# Shaping a nanobody against a tail assembly chaperone

The target is a tail assembly chaperone from Eubacteriales, or possibly one domain of it. The site is mostly helical, with acidic side chains set among hydrophobic ones.

Target sequence: MMELTIKGQVYQFNFGMGFLREINKQTNMPVDGLPGVKKDVGFRYALMNLVNGDPDALVNILDVANKGQDPRVTRNILDDYIDDEDTDIDELTDTVMGFLENANATKKATNEIVETLEKEKQKMEAEEARKRELMA

Starting nanobody: QVQLVESGGGLVQAGGSLRLSCGASGTISSRSYRGWYRQASGKQRELVASIGRLGKTKYADSVKGRFTISRDNAKNTVYLQMNSLKPEDTAVYYCKAIQYEPDERYEYWGQGTQVTVSS

Structure prediction before any mutation:
Amino acid sequence: MMELTIKGQVYQFNFGMGFLREINKQTNMPVDGLPGVKKDVGFRYALMNLVNGDPDALVNILDVANKGQDPRVTRNILDDYIDDEDTDIDELTDTVMGFLENANATKKATNEIVETLEKEKQKMEAEEARKRELMA
Amino acid sequence: QVQLVESGGGLVQAGGSLRLSCGASGTISSRSYRGWYRQASGKQRELVASIGRLGKTKYADSVKGRFTISRDNAKNTVYLQMNSLKPEDTAVYYCKAIQYEPDERYEYWGQGTQVTVSS
């Protein structure tokens, strides 16, 4: 279980089924070909925002992962932690990604998303390189 | 059994270049955080360069513009290209990796490789 110490207090963050259930409820979308049926996709959106460097994604993920833990962290405490100049956002993101990639509930979806984003990035870089060669 | 093996150290004249390699074996993910640290005689170990799970790199101020960290995921190997070497860069260079399990975070260190820069 991931831990953070904020102003001397240790908080715990669980990336289990409770986390997955709660974060998936945040966003849903229609399922193609099945009118009136919706699919909860909140984890995928939260993870995409995290990978793109959105600090609000960190607050959202940590808030949800702390639900059901004692002590409970407030959003104000998380916001202040993120705003603190001594907080290394990149290290925090790397830590959250590490736990998401290895927790049973989240590892398959996390690794699939990371692979997809890496492939898309490589495609965009190859297209830009090809455009440069054609313009030269 | 997890192992990190550094290579590429040696003796070089000031202004020269070296390329360090850190190969990982066992269950260490090729995407794991990798850091190069160095320890000069009588000093504390310090971060030189690192590369995170998302590819973000960091450098100590003393090596910015001279050193470059890179990763080859297919070989599970991280490199440190060291250019414009100075006598102050003389140290033992250590590779660090961070492995995650569902409940735990582990730090692994290599045995180190000596870099000596003569004036």

Every structure and binding verdict here comes from computational prediction, not measurement. Residues are numbered sequentially along each chain, without an antibody scheme, and belong to the binder unless labelled as the target's.

In the starting model, R31 in CDR1 and R53 in CDR2 form salt bridges with target E101, while K56 and K58 pair with target D90 and D88, respectively. L54 rests against target V51 and M97, and Y100 in CDR3 lies across target T95, G98, F99 and N102. Each candidate is made from the best design so far, called the parent sequence.

## Across the binding loops

The R31K+L54I variant is predicted to reduce binding sharply relative to the parent sequence. R31 had contacted target E101 and V114, and L54 target V51 and M97. Lysine keeps the charge and isoleucine the hydrophobicity, so shape may matter, but the candidate cannot be placed reliably and neither mutation can be singled out.

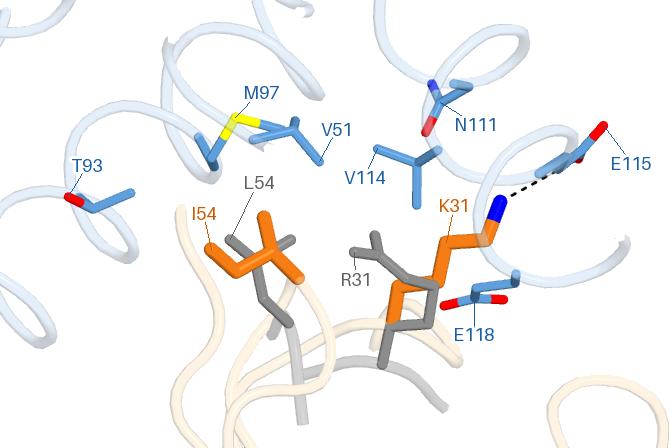
L54I and R31K near target V51, M97, V114 and E118, with old side chains gray, new ones orange and target residues blue. Dashes in these pictures mark polar contacts in a single prediction; the text counts only contacts that most of the models share.

Relative to the parent sequence, Y33R+L54V+K58T is expected to bind far worse. Threonine cannot reproduce the salt bridge from K58 to target D88, valine shortens a hydrophobic contact, and arginine replaces a ring that grazed target D94. With no dependable model of the complex, any of these could be responsible.

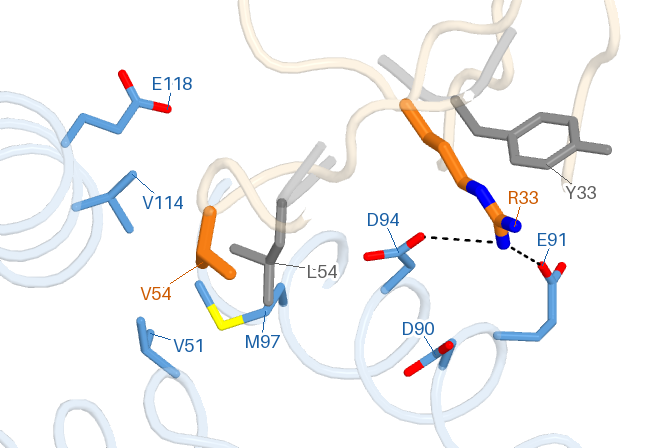
L54V and Y33R with target V51, D90, E91, D94 and M97.

Predicted affinity following E104A is roughly maintained. Glutamate and alanine alike only brush target F99, suggesting that this side chain contributes little. The parent sequence stays unchanged.

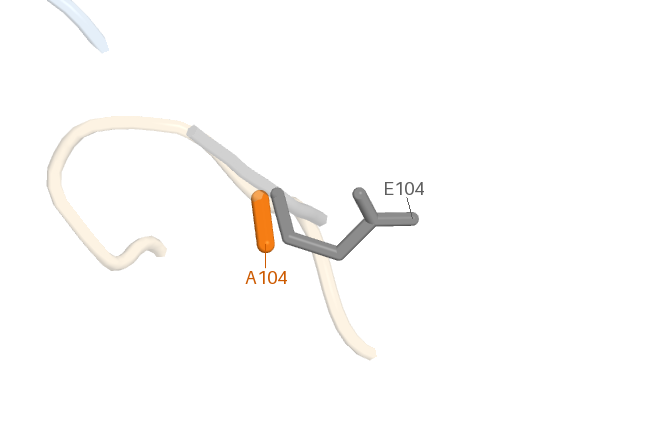
E104A, with no target residue close enough to draw.

With G52H+E104V installed, the nanobody is predicted to be a far inferior binder, and its position becomes uncertain. G52 had been just within reach of target D94. Since position 104 tolerates alanine, crowding by the new histidine is a plausible cause, though valine may contribute.

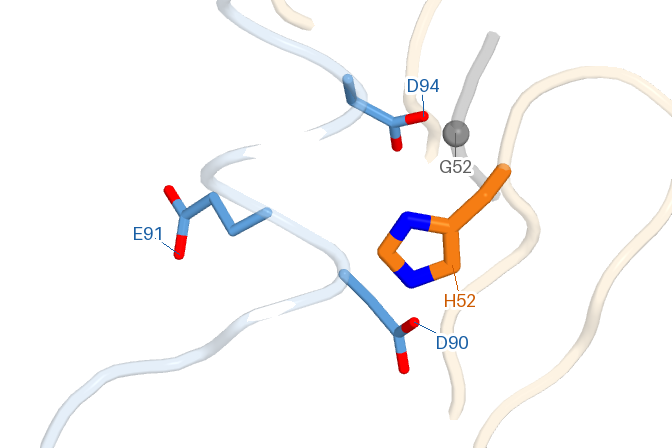
G52H beside target D90, E91 and D94.

Y100H+E104M appears to impair binding in the prediction, which offers no trustworthy arrangement of the pair. E104 was marginal, whereas Y100 covered the target helix from T95 to N102. A smaller, more polar histidine may cover that surface less well, although its effect is not isolated.

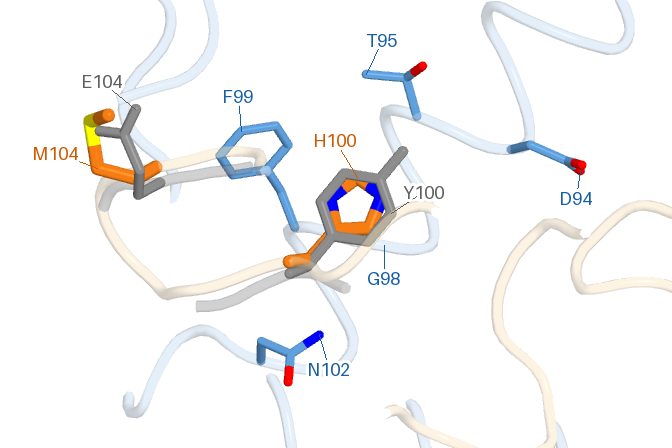
Y100H and E104M with target T95, G98, F99 and N102.

One would expect Y33F+L54N+D103Y to bind much more weakly than the parent sequence. It removes a hydroxyl from the ring near target D94, puts a polar amide at a hydrophobic contact, and enlarges the residue whose backbone bonded to that of target M1. The new contacts are too uncertain to separate these effects.

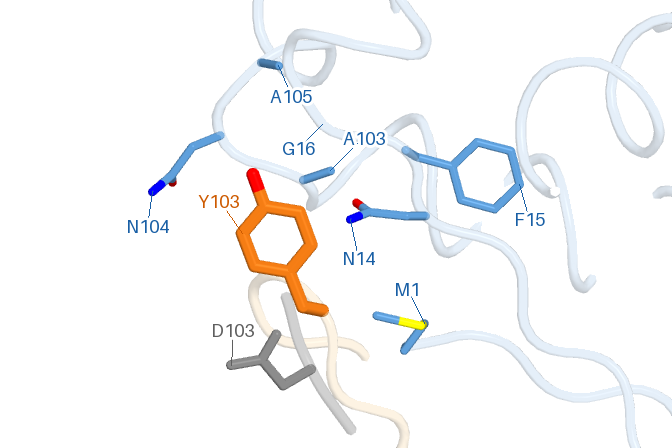
D103Y with target M1, N14, F15 and N104.

## CDR2 and its neighbours

K56Y is predicted to reduce binding greatly. The lysine had leaned against target D90 and formed a salt bridge with it, while the tyrosine variant has no well-defined placement. As this mutation comes alone, it suggests that the spot needs a positive charge, a slender side chain or both.

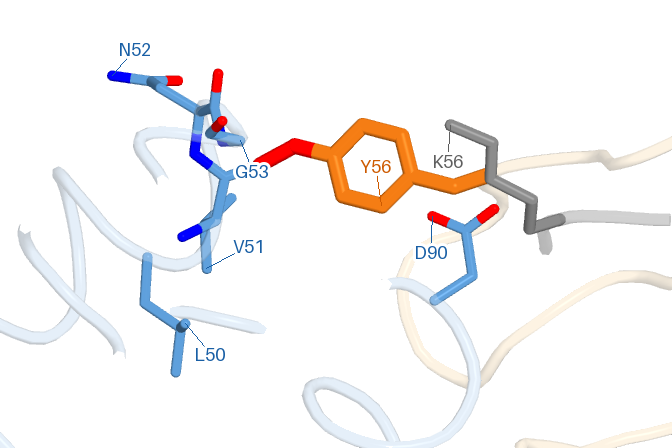
K56Y with target V51, N52, G53 and D90.

Compared with the parent sequence, R53D+Y100F+P102L is expected to bind worse. Aspartate could be repelled where R53 met target D94 and E101. However, Y100 also loses its hydroxyl and CDR3 loses a proline near target N102, and no reliable structure settles the cause.

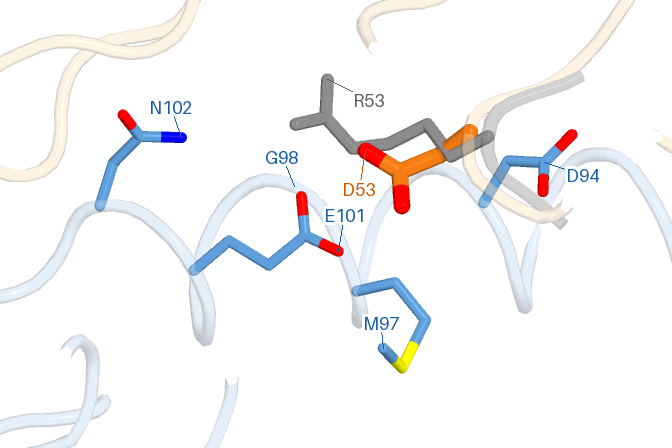
R53D with target D94, M97, G98 and E101.

Predicted affinity increases following S30G+G55H, and this candidate becomes the parent sequence. Position 30 has no lasting contact before or after, while H55 newly grazes target K121 and Q122. Nearby, R31 trades its salt bridge with target E101 for a hydrogen bond to target N111. R53 exchanges its backbone hydrogen bond and packing at target D94 for a salt bridge, and settles against target E101. The benefit may come from this rearrangement, which either mutation could drive.

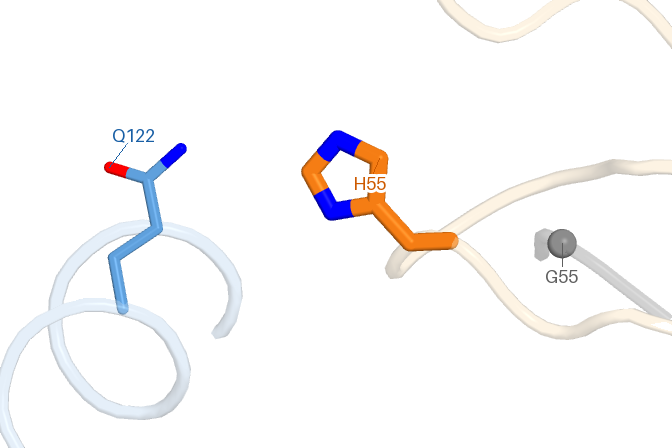
G55H beside target Q122.

With R53H installed, the nanobody is modelled as an inferior binder. Histidine still touches target M97 and makes hydrogen bonds to target D94 and E101, and L54 gains contact with target V51. But arginine's salt bridges to those acids are gone, suggesting that a mostly neutral ring cannot substitute for the charge.

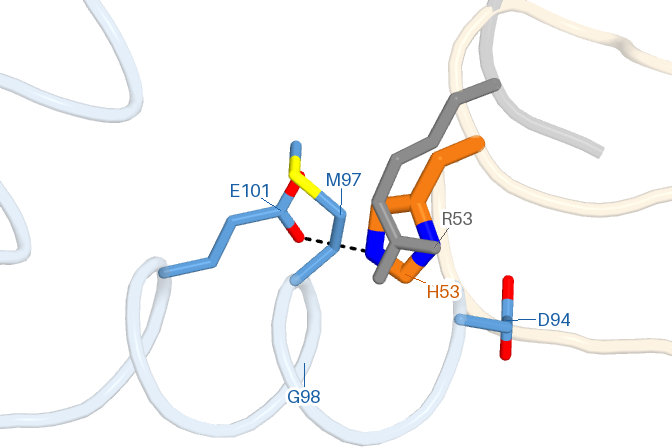
R53H with target D94, M97, G98 and E101.

## CDR1 and CDR3 along the helices

R31N+E104A appears to impair predicted binding. In the parent sequence, R31 bonds to target N111, lies against target V114 and pairs with target E118. The shorter, neutral asparagine only skims target E101 and V114. Because E104A alone made little difference earlier, R31N is the likelier cause.

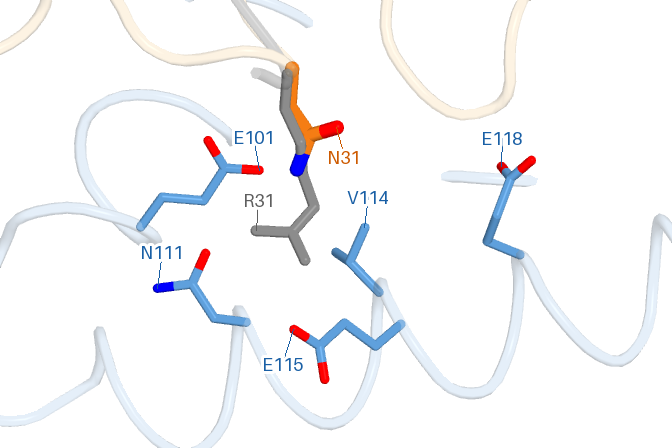
R31N with target E101, N111, V114 and E118.

One would expect L54I+Y100N+R105G to bind far more weakly than the parent sequence. In that parent, L54 sits against target L117 and E118, Y100 adds hydrogen bonds with target D94 and T95 to its packing, and R105 reaches target E91 and F99. Shrinking both CDR3 residues plausibly uncovers target F99, though the new complex is too uncertain to confirm this.

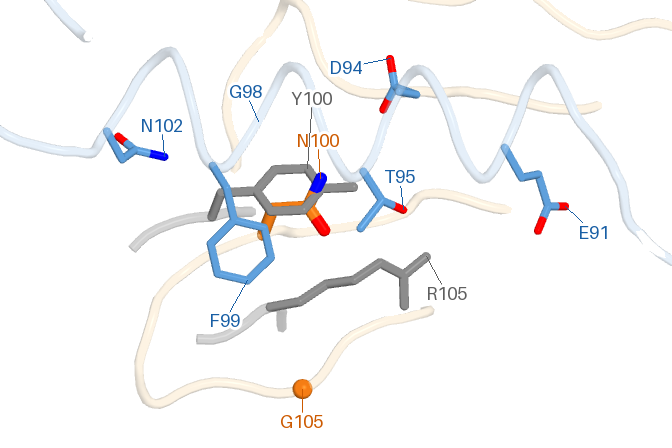
Y100N and R105G with target E91, D94, T95 and F99.

The R31S+Y100T+R105T variant reduces computed binding severely, leaving no convincing fit. Short, neutral side chains cannot keep the arginines' salt bridges with target E118 and E91, and probably cannot span the surface beneath Y100. How much each mutation costs is unresolved.

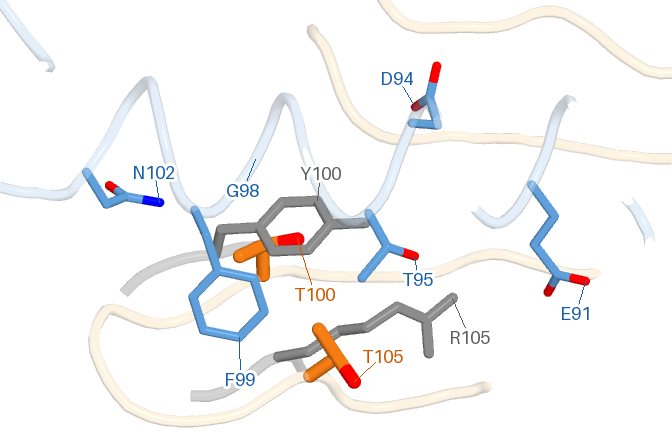
Y100T and R105T with target E91, T95, G98 and F99.

Relative to the parent sequence, I98V+E101T+E104A is predicted to bind better, and all three mutations are carried forward. The contacts hardly explain why: V98 still grazes target D94, A104 still grazes target F99, and T101 brushes target F99 as well as N102. Shedding two negative charges near an acidic site may help, although E104A alone showed no clear benefit.

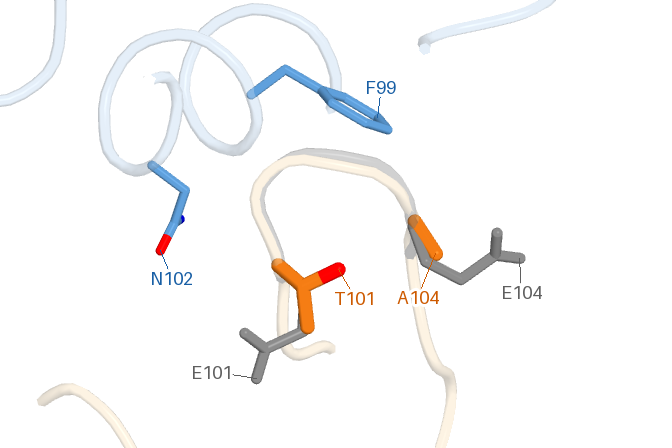
E101T and E104A near target F99 and N102.

Computed affinity increases following S32N, which joins the parent sequence. Serine had no persistent contact, while asparagine lightly meets target D94 and E101. Its neighbour Y33 now presses against target E91 and D94 and gains a backbone hydrogen bond to the latter, so the mutation may work by repositioning CDR1.

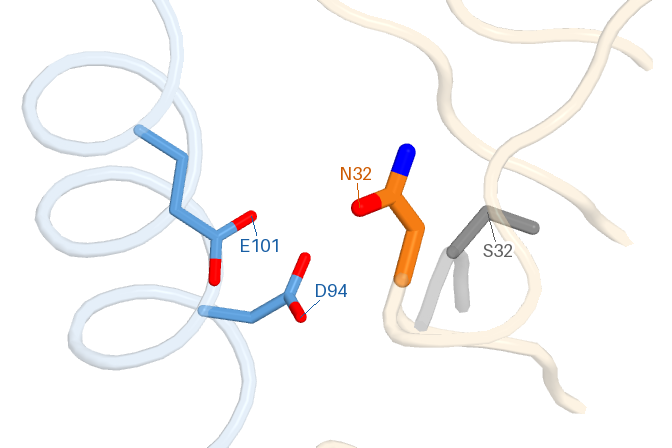
S32N near target D94 and E101.

## Around the target's acidic patch

With R53W+K56R+A104I installed, the nanobody is predicted to be a much poorer binder, with no settled orientation. Bulky, neutral tryptophan cannot replace the salt bridges from R53 to target D94 and E101, consistent with the histidine result. Arginine might also fit poorly where K56 met target D90, and isoleucine adds bulk near target F99.

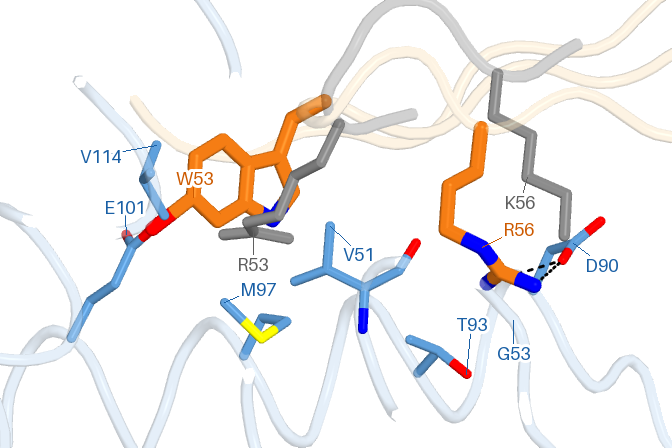
R53W and K56R with target V51, D90, M97 and E101.

R105K+E107D appears to impair modelled binding. Lysine keeps the contacts with target T95 and F99 but loses the salt bridge to target E91, while D107 withdraws a like charge from that same acid. Around target D94, Y100 loses hydrogen bonds and Y33 loses packing, though R53 gains contact. The losses seem to outweigh any relief from repulsion, but the two mutations are not tested separately.

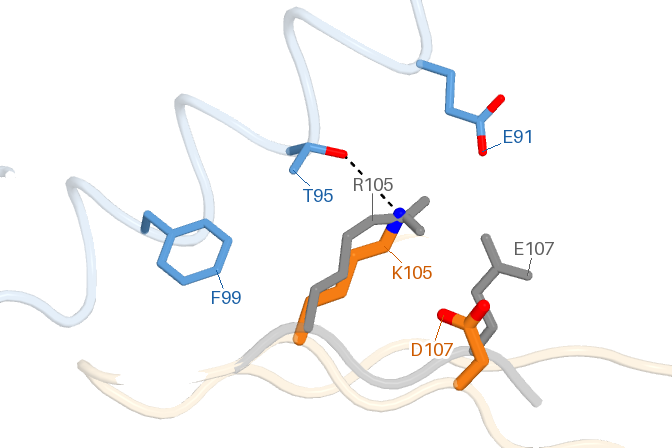
R105K and E107D with target E91, T95 and F99.

One would expect K58I to bind more weakly than the parent sequence. Lysine forms salt bridges with target D88 and D90, whereas isoleucine merely rests against the latter. A hydrocarbon side chain is presumably a poor partner for these carboxylates.

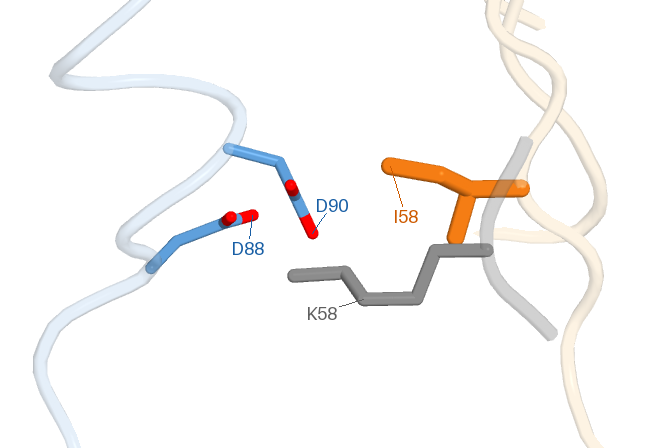
K58I beside target D88 and D90.

## The whole interface

The best design carries S30G+S32N+G55H+I98V+E101T+E104A. It is predicted to bind far better than the start, with a confidently modelled interface.

Final nanobody: QVQLVESGGGLVQAGGSLRLSCGASGTISGRNYRGWYRQASGKQRELVASIGRLHKTKYADSVKGRFTISRDNAKNTVYLQMNSLKPEDTAVYYCKAVQYTPDARYEYWGQGTQVTVSS

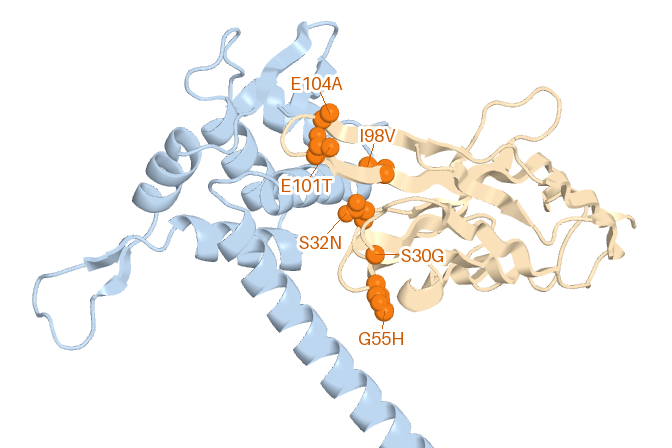
The final complex, with the target pale blue, the binder pale orange and side chains that differ from the start shown as orange spheres.

The predictions favor long, positive side chains facing this target's acids. Single mutations give the clearest support to R53 at target D94 and E101, K56 at target D90, and K58 at target D88 and D90. Combined mutations also point to keeping R31, which ends up paired with target E101 and E118, and R105, paired with target E91.

Alongside those charges, the models favor tyrosine at position 100, over target T95, G98 and F99, and leucine at 54, against target L117 and E118, though neither is mutated alone. The predicted gains come from lightly contacting or neighbouring positions: N32, G30 with H55, and a less acidic CDR3 carrying V98, T101 and A104.

The predictions argue against neutralizing the salt-bridging residues, putting rings at 53 or 56 and, less certainly, adding bulk at 52 or shrinking Y100. Even conservative swaps such as arginine to lysine deserve caution at the main contacts.